User: What is the target here, and which chains make up the starting binder?

Expert: The target is a histidine kinase dimerisation/phosphoacceptor domain from a Chloroflexota bacterium, the kind of domain through which such kinases pair up and carry the phosphate-accepting histidine. The binder is an antibody Fv, with a heavy chain (H:) and a light chain (L:), numbered sequentially along each chain as shown.

Target sequence: METQGQANVWQELAELVNALPLEERRRLRDALRRWTHDLGHNIGLVRTSEGLMRREMEQAALVVDTELLDIIGGAARSLMELLAEVRQLPEHIDDKTP

Starting design: VH: QVQLQESGPGLVKPSETLSLTCTVSGGSSTNTLLYYGWIRQPPGKGLEWIGSIEGKDKTSYNPSLKSRVTISVDTSKNQFSLKMNSMTAADTAVYYCARRDVSIIKIGGRYYPGIKDYWGQGTLVTVSS VL: QSALTQPPSVSGAPGQRVAISCTGSSASIAGGDGFHWYQQLPRTAPKLLIYGDSLRESGVPDRFSGSQSGTSASLVITGLQPEDEADYFCQSDDYVNERRVFGTGTKVTVL

Structure prediction before any mutation:
Amino acid sequence: METQGQANVWQELAELVNALPLEERRRLRDALRRWTHDLGHNIGLVRTSEGLMRREMEQAALVVDTELLDIIGGAARSLMELLAEVRQLPEHIDDKTP
Amino acid sequence: QVQLQESGPGLVKPSETLSLTCTVSGGSSTNTLLYYGWIRQPPGKGLEWIGSIEGKDKTSYNPSLKSRVTISVDTSKNQFSLKMNSMTAADTAVYYCARRDVSIIKIGGRYYPGIKDYWGQGTLVTVSS
Amino acid sequence: QSALTQPPSVSGAPGQRVAISCTGSSASIAGGDGFHWYQQLPRTAPKLLIYGDSLRESGVPDRFSGSQSGTSASLVITGLQPEDEADYFCQSDDYVNERRVFGTGTKVTVL
């Protein structure tokens, strides 16, 4: 019985990468960190924008259906959780041992 | 010009409740999110986030303190408050209130978070019998 | 709450370069808004220097610079001045667990 859906995939990928020469492990770790950082940055902008729109509506005393804003905020939160999962990969790459 | 000032007792007996108020004067609300928070610093030690509130009731608390902390806002007085139950000697610290304004700024064709912080001067709270 | 670890102290002579590391222990640290850096002079409130990993707050000299790599960050002070002697804290958010985390703090000593 599997303990989680894709619980082992990040460790499995890291093990494959850790079999590479040190310079390749460093290159891949650096690339993954840059990609995940850029993704987190843009997700953060989405979350901040959703919050600013919600505050603007509240300040204008608008009584509107906020369902689309709720969907946007929830999706951004789900993306942050997925990003934290993916960040496990570079975190398990050994970029120090020859 | 945004200014924050802590007020409340400097001495609290063990097991009693700490109650602090932060008064906010001045400020901008255009295109920013406002987070009001409390941070403490035991003498000679580091900073510990206690909790924050956005708007009227969207609170977040440090998990280690959550069971005994309440943060609230009184918009009519431009104040926000901290209540912390069951004080012990380990809670002796300088208590800071702070406000963080978050916006979106554009630099070189890219968007970034814009952040401004405003802190009170801090108030020492001693827990002693 | 010690999810961000800093060296306890660093030192340098006037004019030298010092670097302060800030190492996160969780993959969810620094989501969104990035790393921030504070300077705290004795008996004063912390002052924001760097926000969003590398952006300087208004009035902060360009000899202060910040960078990040994943869940870690670095503050660099070049041209070290006597007035830079202070405690420095990194700070970031854990968006998954909805909490703010301060680093353990670093005392900078100017020799």

User: What does the site look like?

Expert: It is a helical surface with two stretches, Arg33 to Arg55 and Met80 to Glu91. Greasy residues such as Leu45, Leu52, Met80 and Leu83 sit among basic ones, including Arg47, Arg55 and Arg87, with His37 and His41 nearby. The structures and the binding effects discussed here are all computed; none has been measured.

User: The first trial makes the substitution L:Glu98Lys. What is at stake?

Expert: L:Glu98, in CDR-L3, forms a salt bridge with the target's Arg77. The substitution is predicted to leave binding about unchanged, so the starting design remains the template. The new lysine sits near Arg77 with the same positive charge, while L:Ala27 gains packing against the target's Gln88. Perhaps the original salt bridge contributes little.

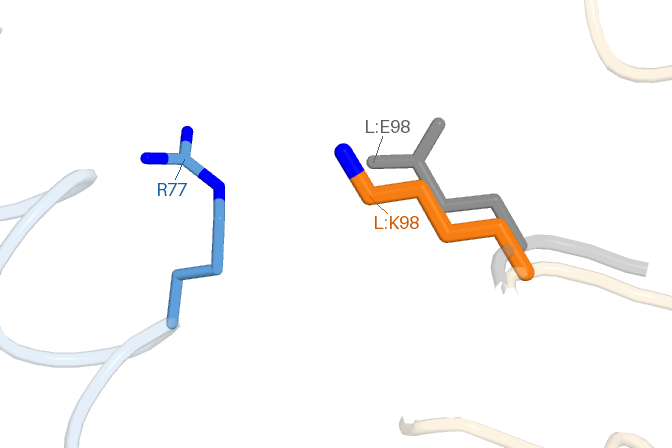
Close-up of L:Glu98Lys beside the target's Arg77, with the old side chain in gray, the new one in orange and the target in blue. Here and below, any dashes link polar atoms that lie close in one sampled model; only those that persist from model to model count as bonds in the text.

User: Next comes a pair in CDR-H3, H:Ile104Pro+Tyr111Ile. What do those residues do beforehand?

Expert: H:Ile104 packs against the target's Leu45, Thr48, Ser49 and Leu52. H:Tyr111 also packs on Leu45, and its backbone hydrogen-bonds to His41. Together the substitutions are predicted to impair binding severely, and the template stays. The model gives no reliable placement for either new residue, so new contacts can't be read from it. Losing the isoleucine's greasy packing may be part of the cause, but the pair can't be split.

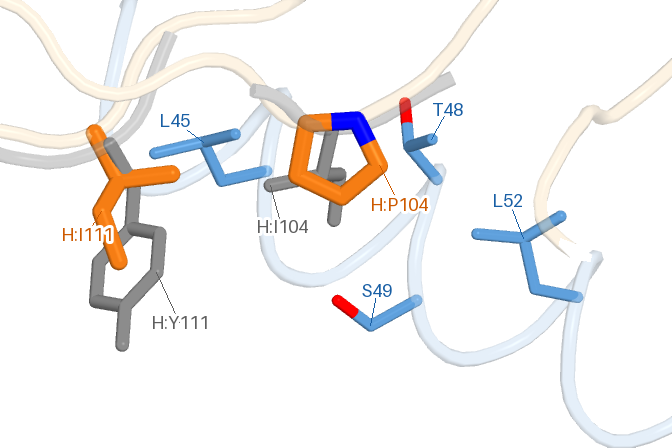
Close-up of H:Ile104Pro+Tyr111Ile near the target's Leu45, Thr48, Ser49 and Leu52.

User: What about H:Asn31Tyr+L:Val96Asn?

Expert: Both old residues make only light contact: H:Asn31 in CDR-H1 with the target's Leu52, and L:Val96 in CDR-L3 with Met80, Glu81 and Ala84. This trial is predicted to impair binding, so the template is kept. H:Tyr31 now packs on Glu56, while L:Asn96 just grazes Ala84. A backbone hydrogen bond to Arg87 also passes from L:Ala27 to L:Ala30. A polar asparagine may suit the neighbourhood of Met80 and Ala84 less well than valine, though the tyrosine could equally be responsible.

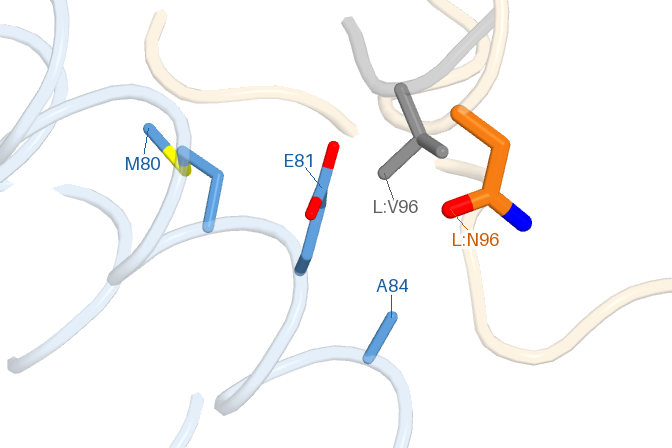
Close-up of L:Val96Asn near the target's Met80, Glu81 and Ala84.

User: The same light-chain position changes again in L:Gly32Pro+Val96Ile. Where does Gly32 sit?

Expert: L:Gly32 is in CDR-L1, lightly touching the target's Gly40, His41, Gly44 and Met80. L:Val96 has the slight contacts already described. The pair is predicted to improve binding and becomes the new template. L:Pro32 packs on Gly44, Arg47 and Met80, and L:Ile96 on Glu81 and Ala84. L:Asp33 gains a salt bridge with Arg47, and the backbone bond to Arg87 moves from L:Ile29 to L:Ala30. Larger nonpolar side chains probably fill this surface better, but the two contributions remain unseparated.

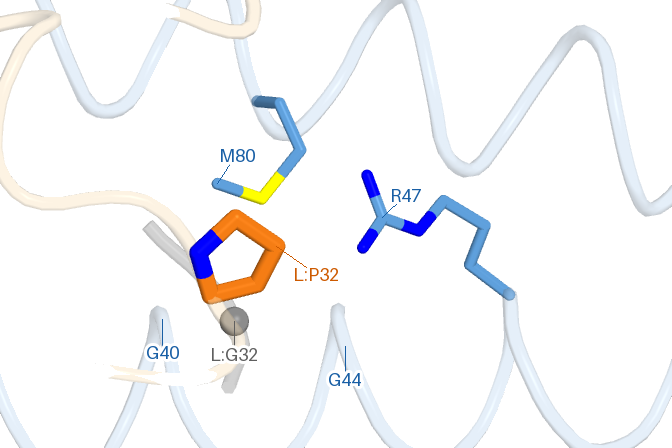
Close-up of L:Gly32Pro near the target's Gly40, Gly44, Arg47 and Met80.

User: From that template, what does H:Thr32Tyr do?

Expert: H:Thr32, in CDR-H1, reaches the target's Arg55 through a backbone hydrogen bond. Binding is predicted to stay about the same, and the template doesn't change. H:Tyr32 keeps that backbone bond and shows no further firm contact. Since the backbone makes the interaction, the side chain's identity may matter little here.

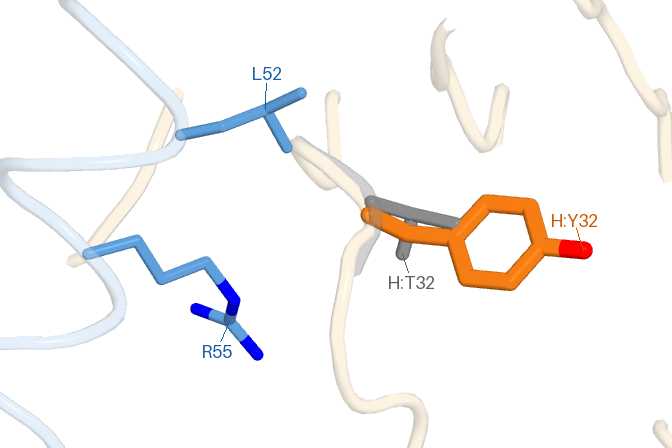
Close-up of H:Thr32Tyr near the target's Leu52 and Arg55.

User: L:Asp53Glu keeps the negative charge. What does the aspartate contact?

Expert: L:Asp53, in CDR-L2, hydrogen-bonds to the target's His37. The substitution is predicted to impair binding, leaving the template in place. L:Glu53 still bonds to His37, but L:Gln68 loses both its hydrogen bond to that histidine and its packing there. The longer glutamate may crowd out the neighbouring glutamine: matching charge isn't enough if the size disturbs a shared contact.

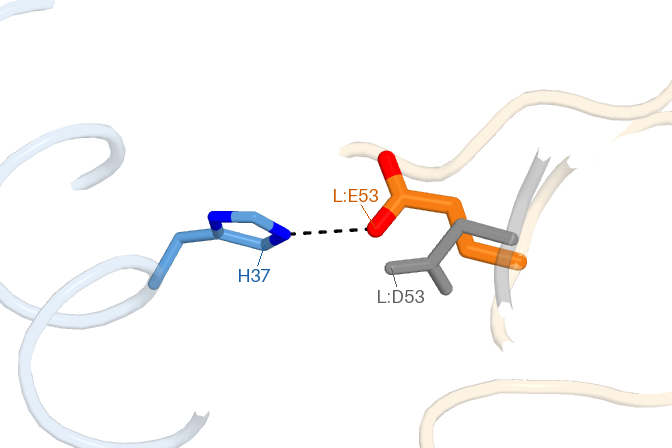
Close-up of L:Asp53Glu beside the target's His37.

User: Back to CDR-H3, with H:Ile104Gly+Tyr112Phe. What does each side chain offer before the change?

Expert: H:Ile104 still covers the target's Leu45, Thr48, Ser49 and Leu52, and H:Tyr112 packs on His41. This combination is predicted to weaken binding greatly, so it isn't carried forward. Neither replacement has a dependable modelled position. Glycine has no side chain with which to replace the isoleucine's packing, a likely contributor, although this trial alone can't clear the phenylalanine.

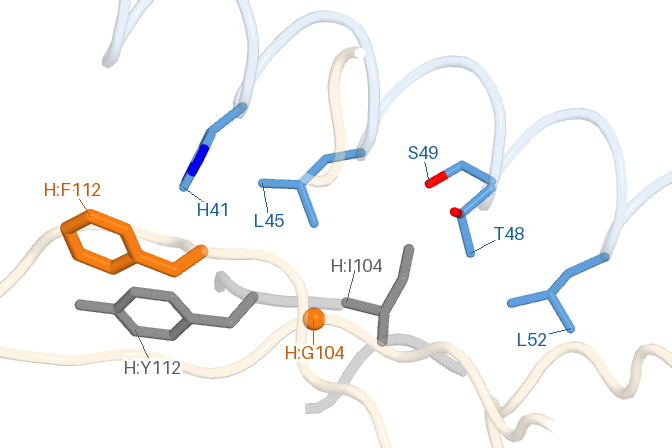
Close-up of H:Ile104Gly+Tyr112Phe near the target's His41, Leu45, Thr48, Ser49 and Leu52.

User: Does H:Tyr112Asn, made alone, say more about that position?

Expert: It tests the tyrosine's packing on the target's His41 directly. Binding is predicted to be about unchanged, and the template stands. H:Asn112 has only light contact with His41 and Leu45, but H:Arg110 gains a salt bridge with Asp38. That new charge pairing may offset the lost aromatic packing. The result also makes the tyrosine look less essential than its contact suggests.

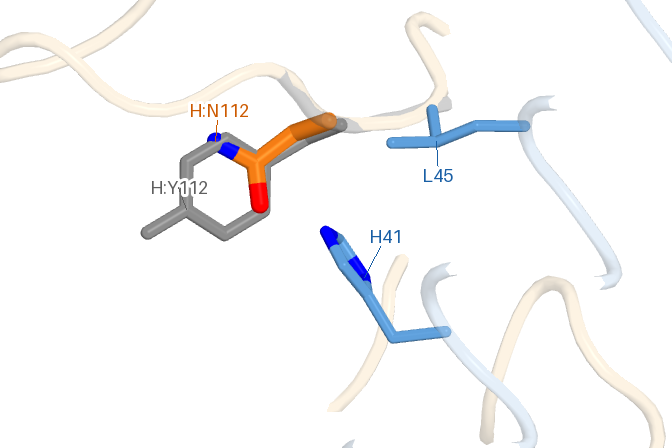
Close-up of H:Tyr112Asn near the target's His41 and Leu45.

User: The next trial pairs two CDR-L3 substitutions, L:Tyr95Val+Ile96Met. What are they replacing?

Expert: L:Tyr95 packs on the target's Met80, while L:Ile96 packs on Glu81 and Ala84. The pair is predicted to make little difference to binding, so the template remains. L:Val95 still packs on Met80, and L:Met96 on Glu81 and Ala84. Nonpolar replacements apparently preserve enough of the surface contact, at least in this combination.

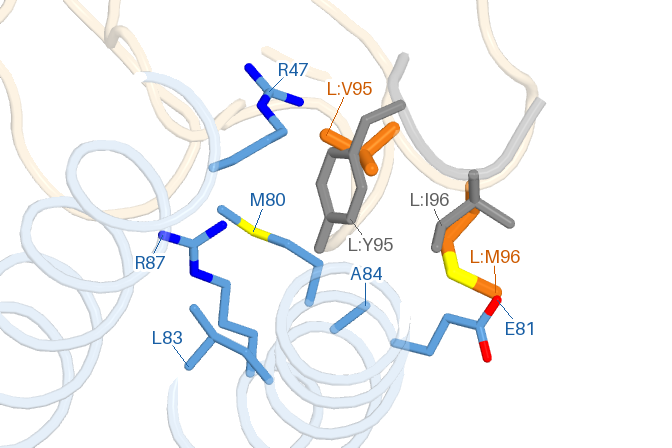
Close-up of L:Tyr95Val+Ile96Met near the target's Arg47, Met80, Glu81, Leu83, Ala84 and Arg87.

User: And if L:Tyr95 becomes a lysine, as in L:Tyr95Lys?

Expert: The tyrosine's packing on the target's Met80 is again the starting point. This substitution is predicted to impair binding, and the template is retained. L:Lys95 packs on Met80 and Arg47, but brings a positive charge close to the arginine, and L:Asp33 loses its salt bridge with Arg47. New packing by L:Pro32 on Gly40 and by L:Ile96 on Met80 doesn't make up for this. Charge repulsion is a plausible reason.

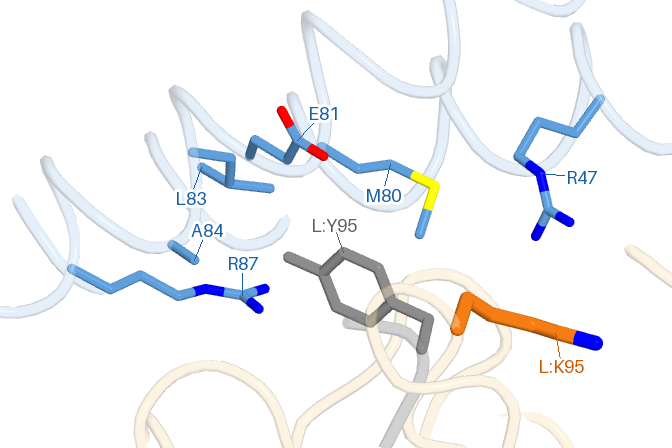
Close-up of L:Tyr95Lys near the target's Arg47, Met80, Glu81, Leu83, Ala84 and Arg87.

User: What is the role of H:Pro113 before H:Pro113Val?

Expert: H:Pro113, in CDR-H3, only brushes the target's His41 and Leu45. The substitution is predicted to strengthen binding, and it becomes the new template. H:Val113 packs on Gly44 and Leu45. Elsewhere, H:Leu33 gains packing on Arg55, and L:Pro32 trades Gly44 for Gly40 and Ile43. H:Ile104 gives up Ser49 and Leu52 but keeps Leu45 and Thr48. The firmer nonpolar contact at Leu45 probably helps.

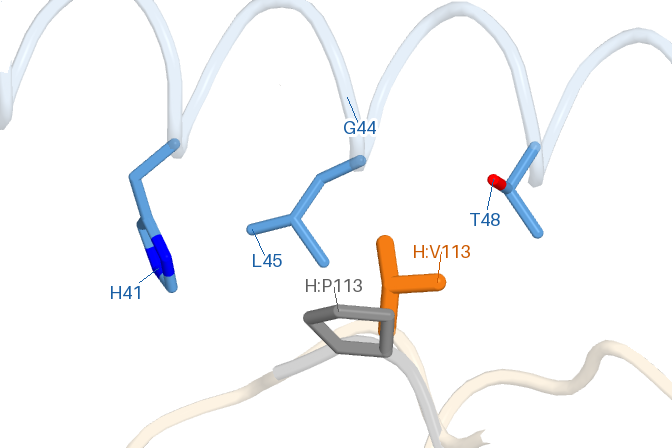
Close-up of H:Pro113Val near the target's His41, Gly44, Leu45 and Thr48.

User: With valine in place, the next trial is H:Leu34Asn+L:Tyr95Ser. What do the old residues touch now?

Expert: H:Leu34, in CDR-H1, packs on the target's Arg55. L:Tyr95 packs on Arg47 and Met80 and also hydrogen-bonds to Arg47. Predicted binding barely moves, and the template is unchanged. H:Asn34 hydrogen-bonds to Arg55, whereas L:Ser95 touches Arg47, Arg77 and Met80 only lightly. The polar contact gained on the heavy chain may balance what the smaller serine gives up, but neither effect is isolated.

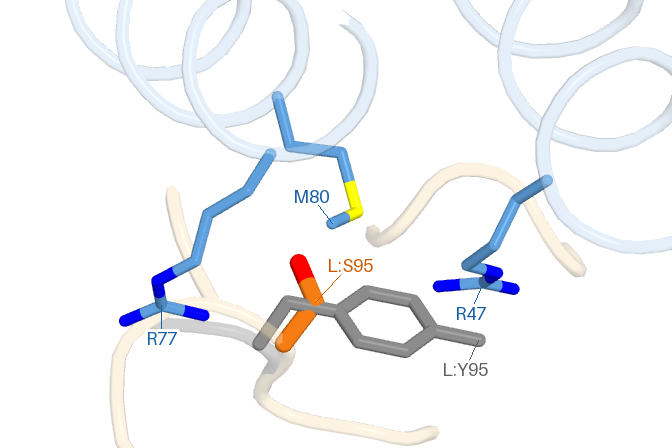
Close-up of L:Tyr95Ser near the target's Arg47, Arg77 and Met80.

User: What about H:Ser103Arg+Ile104Ala?

Expert: H:Ser103 makes slight contact with the target's Thr48 and Leu52, and H:Ile104 packs on Leu45 and Thr48. Together these substitutions are predicted to impair binding severely, so the template holds. H:Arg103 makes light contact with Thr48, and H:Ala104 is left with weak contacts to Leu45, Thr48 and Leu52. L:Thr71 also loses its packing on Glu91. Alanine is probably too small to replace isoleucine here, though the added arginine may share the blame.

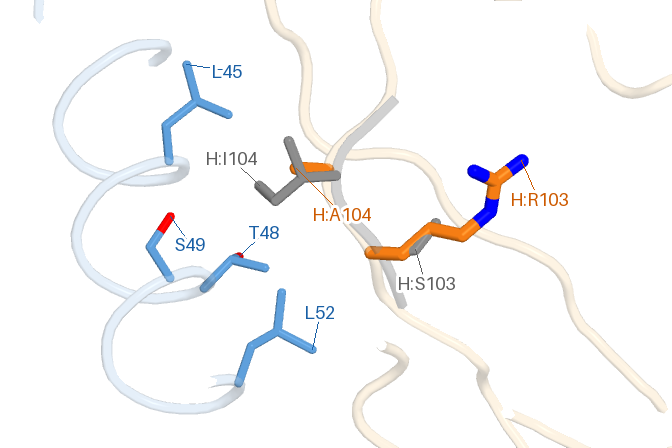
Close-up of H:Ser103Arg+Ile104Ala near the target's Leu45, Thr48, Ser49 and Leu52.

User: L:Asp93Val is next. Does Asp93 touch the target?

Expert: No steady contact is seen for L:Asp93, although it belongs to CDR-L3. The substitution is predicted to improve binding and is carried forward as the template. L:Val93 doesn't touch the target steadily either. Around it, L:Ala27 and L:Ile29 gain backbone hydrogen bonds to Arg87, and L:Gln68 gains one to His37 through its side chain. Meanwhile L:Ala30 loses its backbone bond to Arg87, L:Pro32 its packing on Gly40, and L:Tyr95 its hydrogen bond to Arg47. An indirect effect is possible, but the contacts don't establish why this helps.

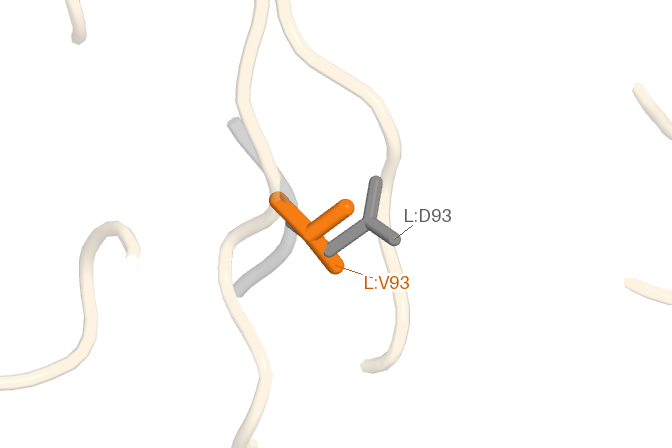
Close-up of L:Asp93Val, with no target residue close enough to be drawn.

User: Finally, what happens with H:Tyr111His?

Expert: H:Tyr111 packs on the target's Leu45, and its backbone hydrogen-bonds to His41. Binding is predicted to remain about the same, so the template is not replaced. H:His111 keeps both contacts, which offers a simple explanation: another aromatic ring can serve here while the backbone bond persists.

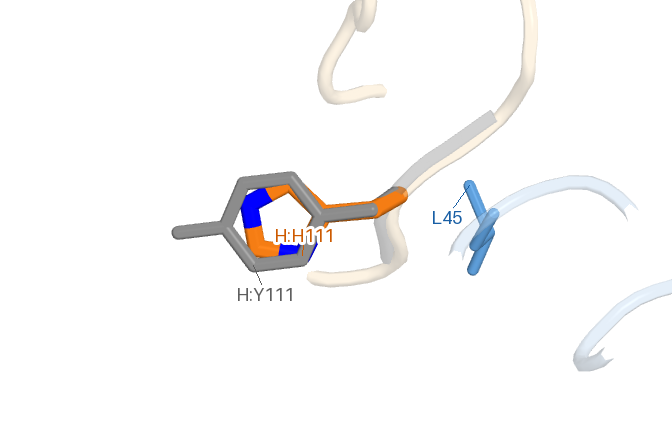
Close-up of H:Tyr111His near the target's Leu45.

User: Which design stands as the overall best?

Expert: It is the template from the L:Asp93Val trial, which combines L:Gly32Pro, L:Val96Ile, H:Pro113Val and L:Asp93Val. Its predicted binding is far better than the starting design's.

Final design: VH: QVQLQESGPGLVKPSETLSLTCTVSGGSSTNTLLYYGWIRQPPGKGLEWIGSIEGKDKTSYNPSLKSRVTISVDTSKNQFSLKMNSMTAADTAVYYCARRDVSIIKIGGRYYVGIKDYWGQGTLVTVSS VL: QSALTQPPSVSGAPGQRVAISCTGSSASIAGPDGFHWYQQLPRTAPKLLIYGDSLRESGVPDRFSGSQSGTSASLVITGLQPEDEADYFCQSVDYINERRVFGTGTKVTVL

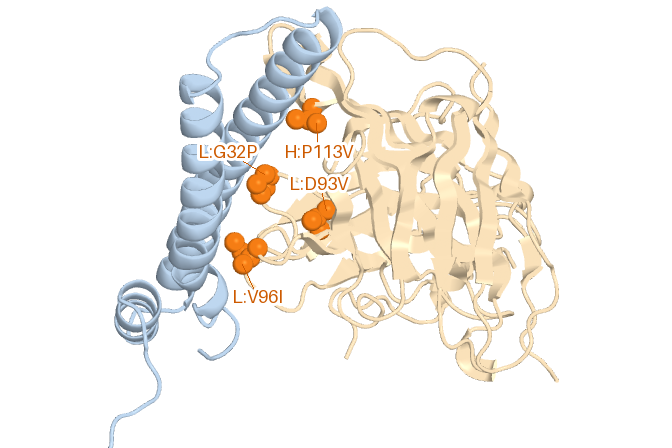
The whole final complex, with the target in pale blue, the binder in pale orange and the side chains that differ from the start as orange spheres.

User: What does this target want from a binder?

Expert: On the heavy chain, the predictions favor a bulky, greasy residue at H:104 against Leu45 and Thr48. Proline, glycine and alanine all accompany severe predicted losses there, though always alongside a second substitution. Valine at H:113 adds nonpolar contact with Leu45. At H:111, histidine does about as well as tyrosine, and H:112 tolerates asparagine.

On the light chain, the predictions favor proline at L:32 and isoleucine at L:96 as a pair, near Met80 and Ala84. Methionine at L:96 also appears acceptable, while asparagine is doubtful. L:95 accepts tyrosine and, in paired trials, valine or serine; lysine is best avoided so close to Arg47. Aspartate at L:53 is preferred to glutamate, apparently because it lets L:Gln68 share His37.

Two cautions remain. A visible salt bridge, like the one at L:98, may add little to predicted binding. And a residue without steady target contact, like L:93, can still matter, even when the reason is unclear.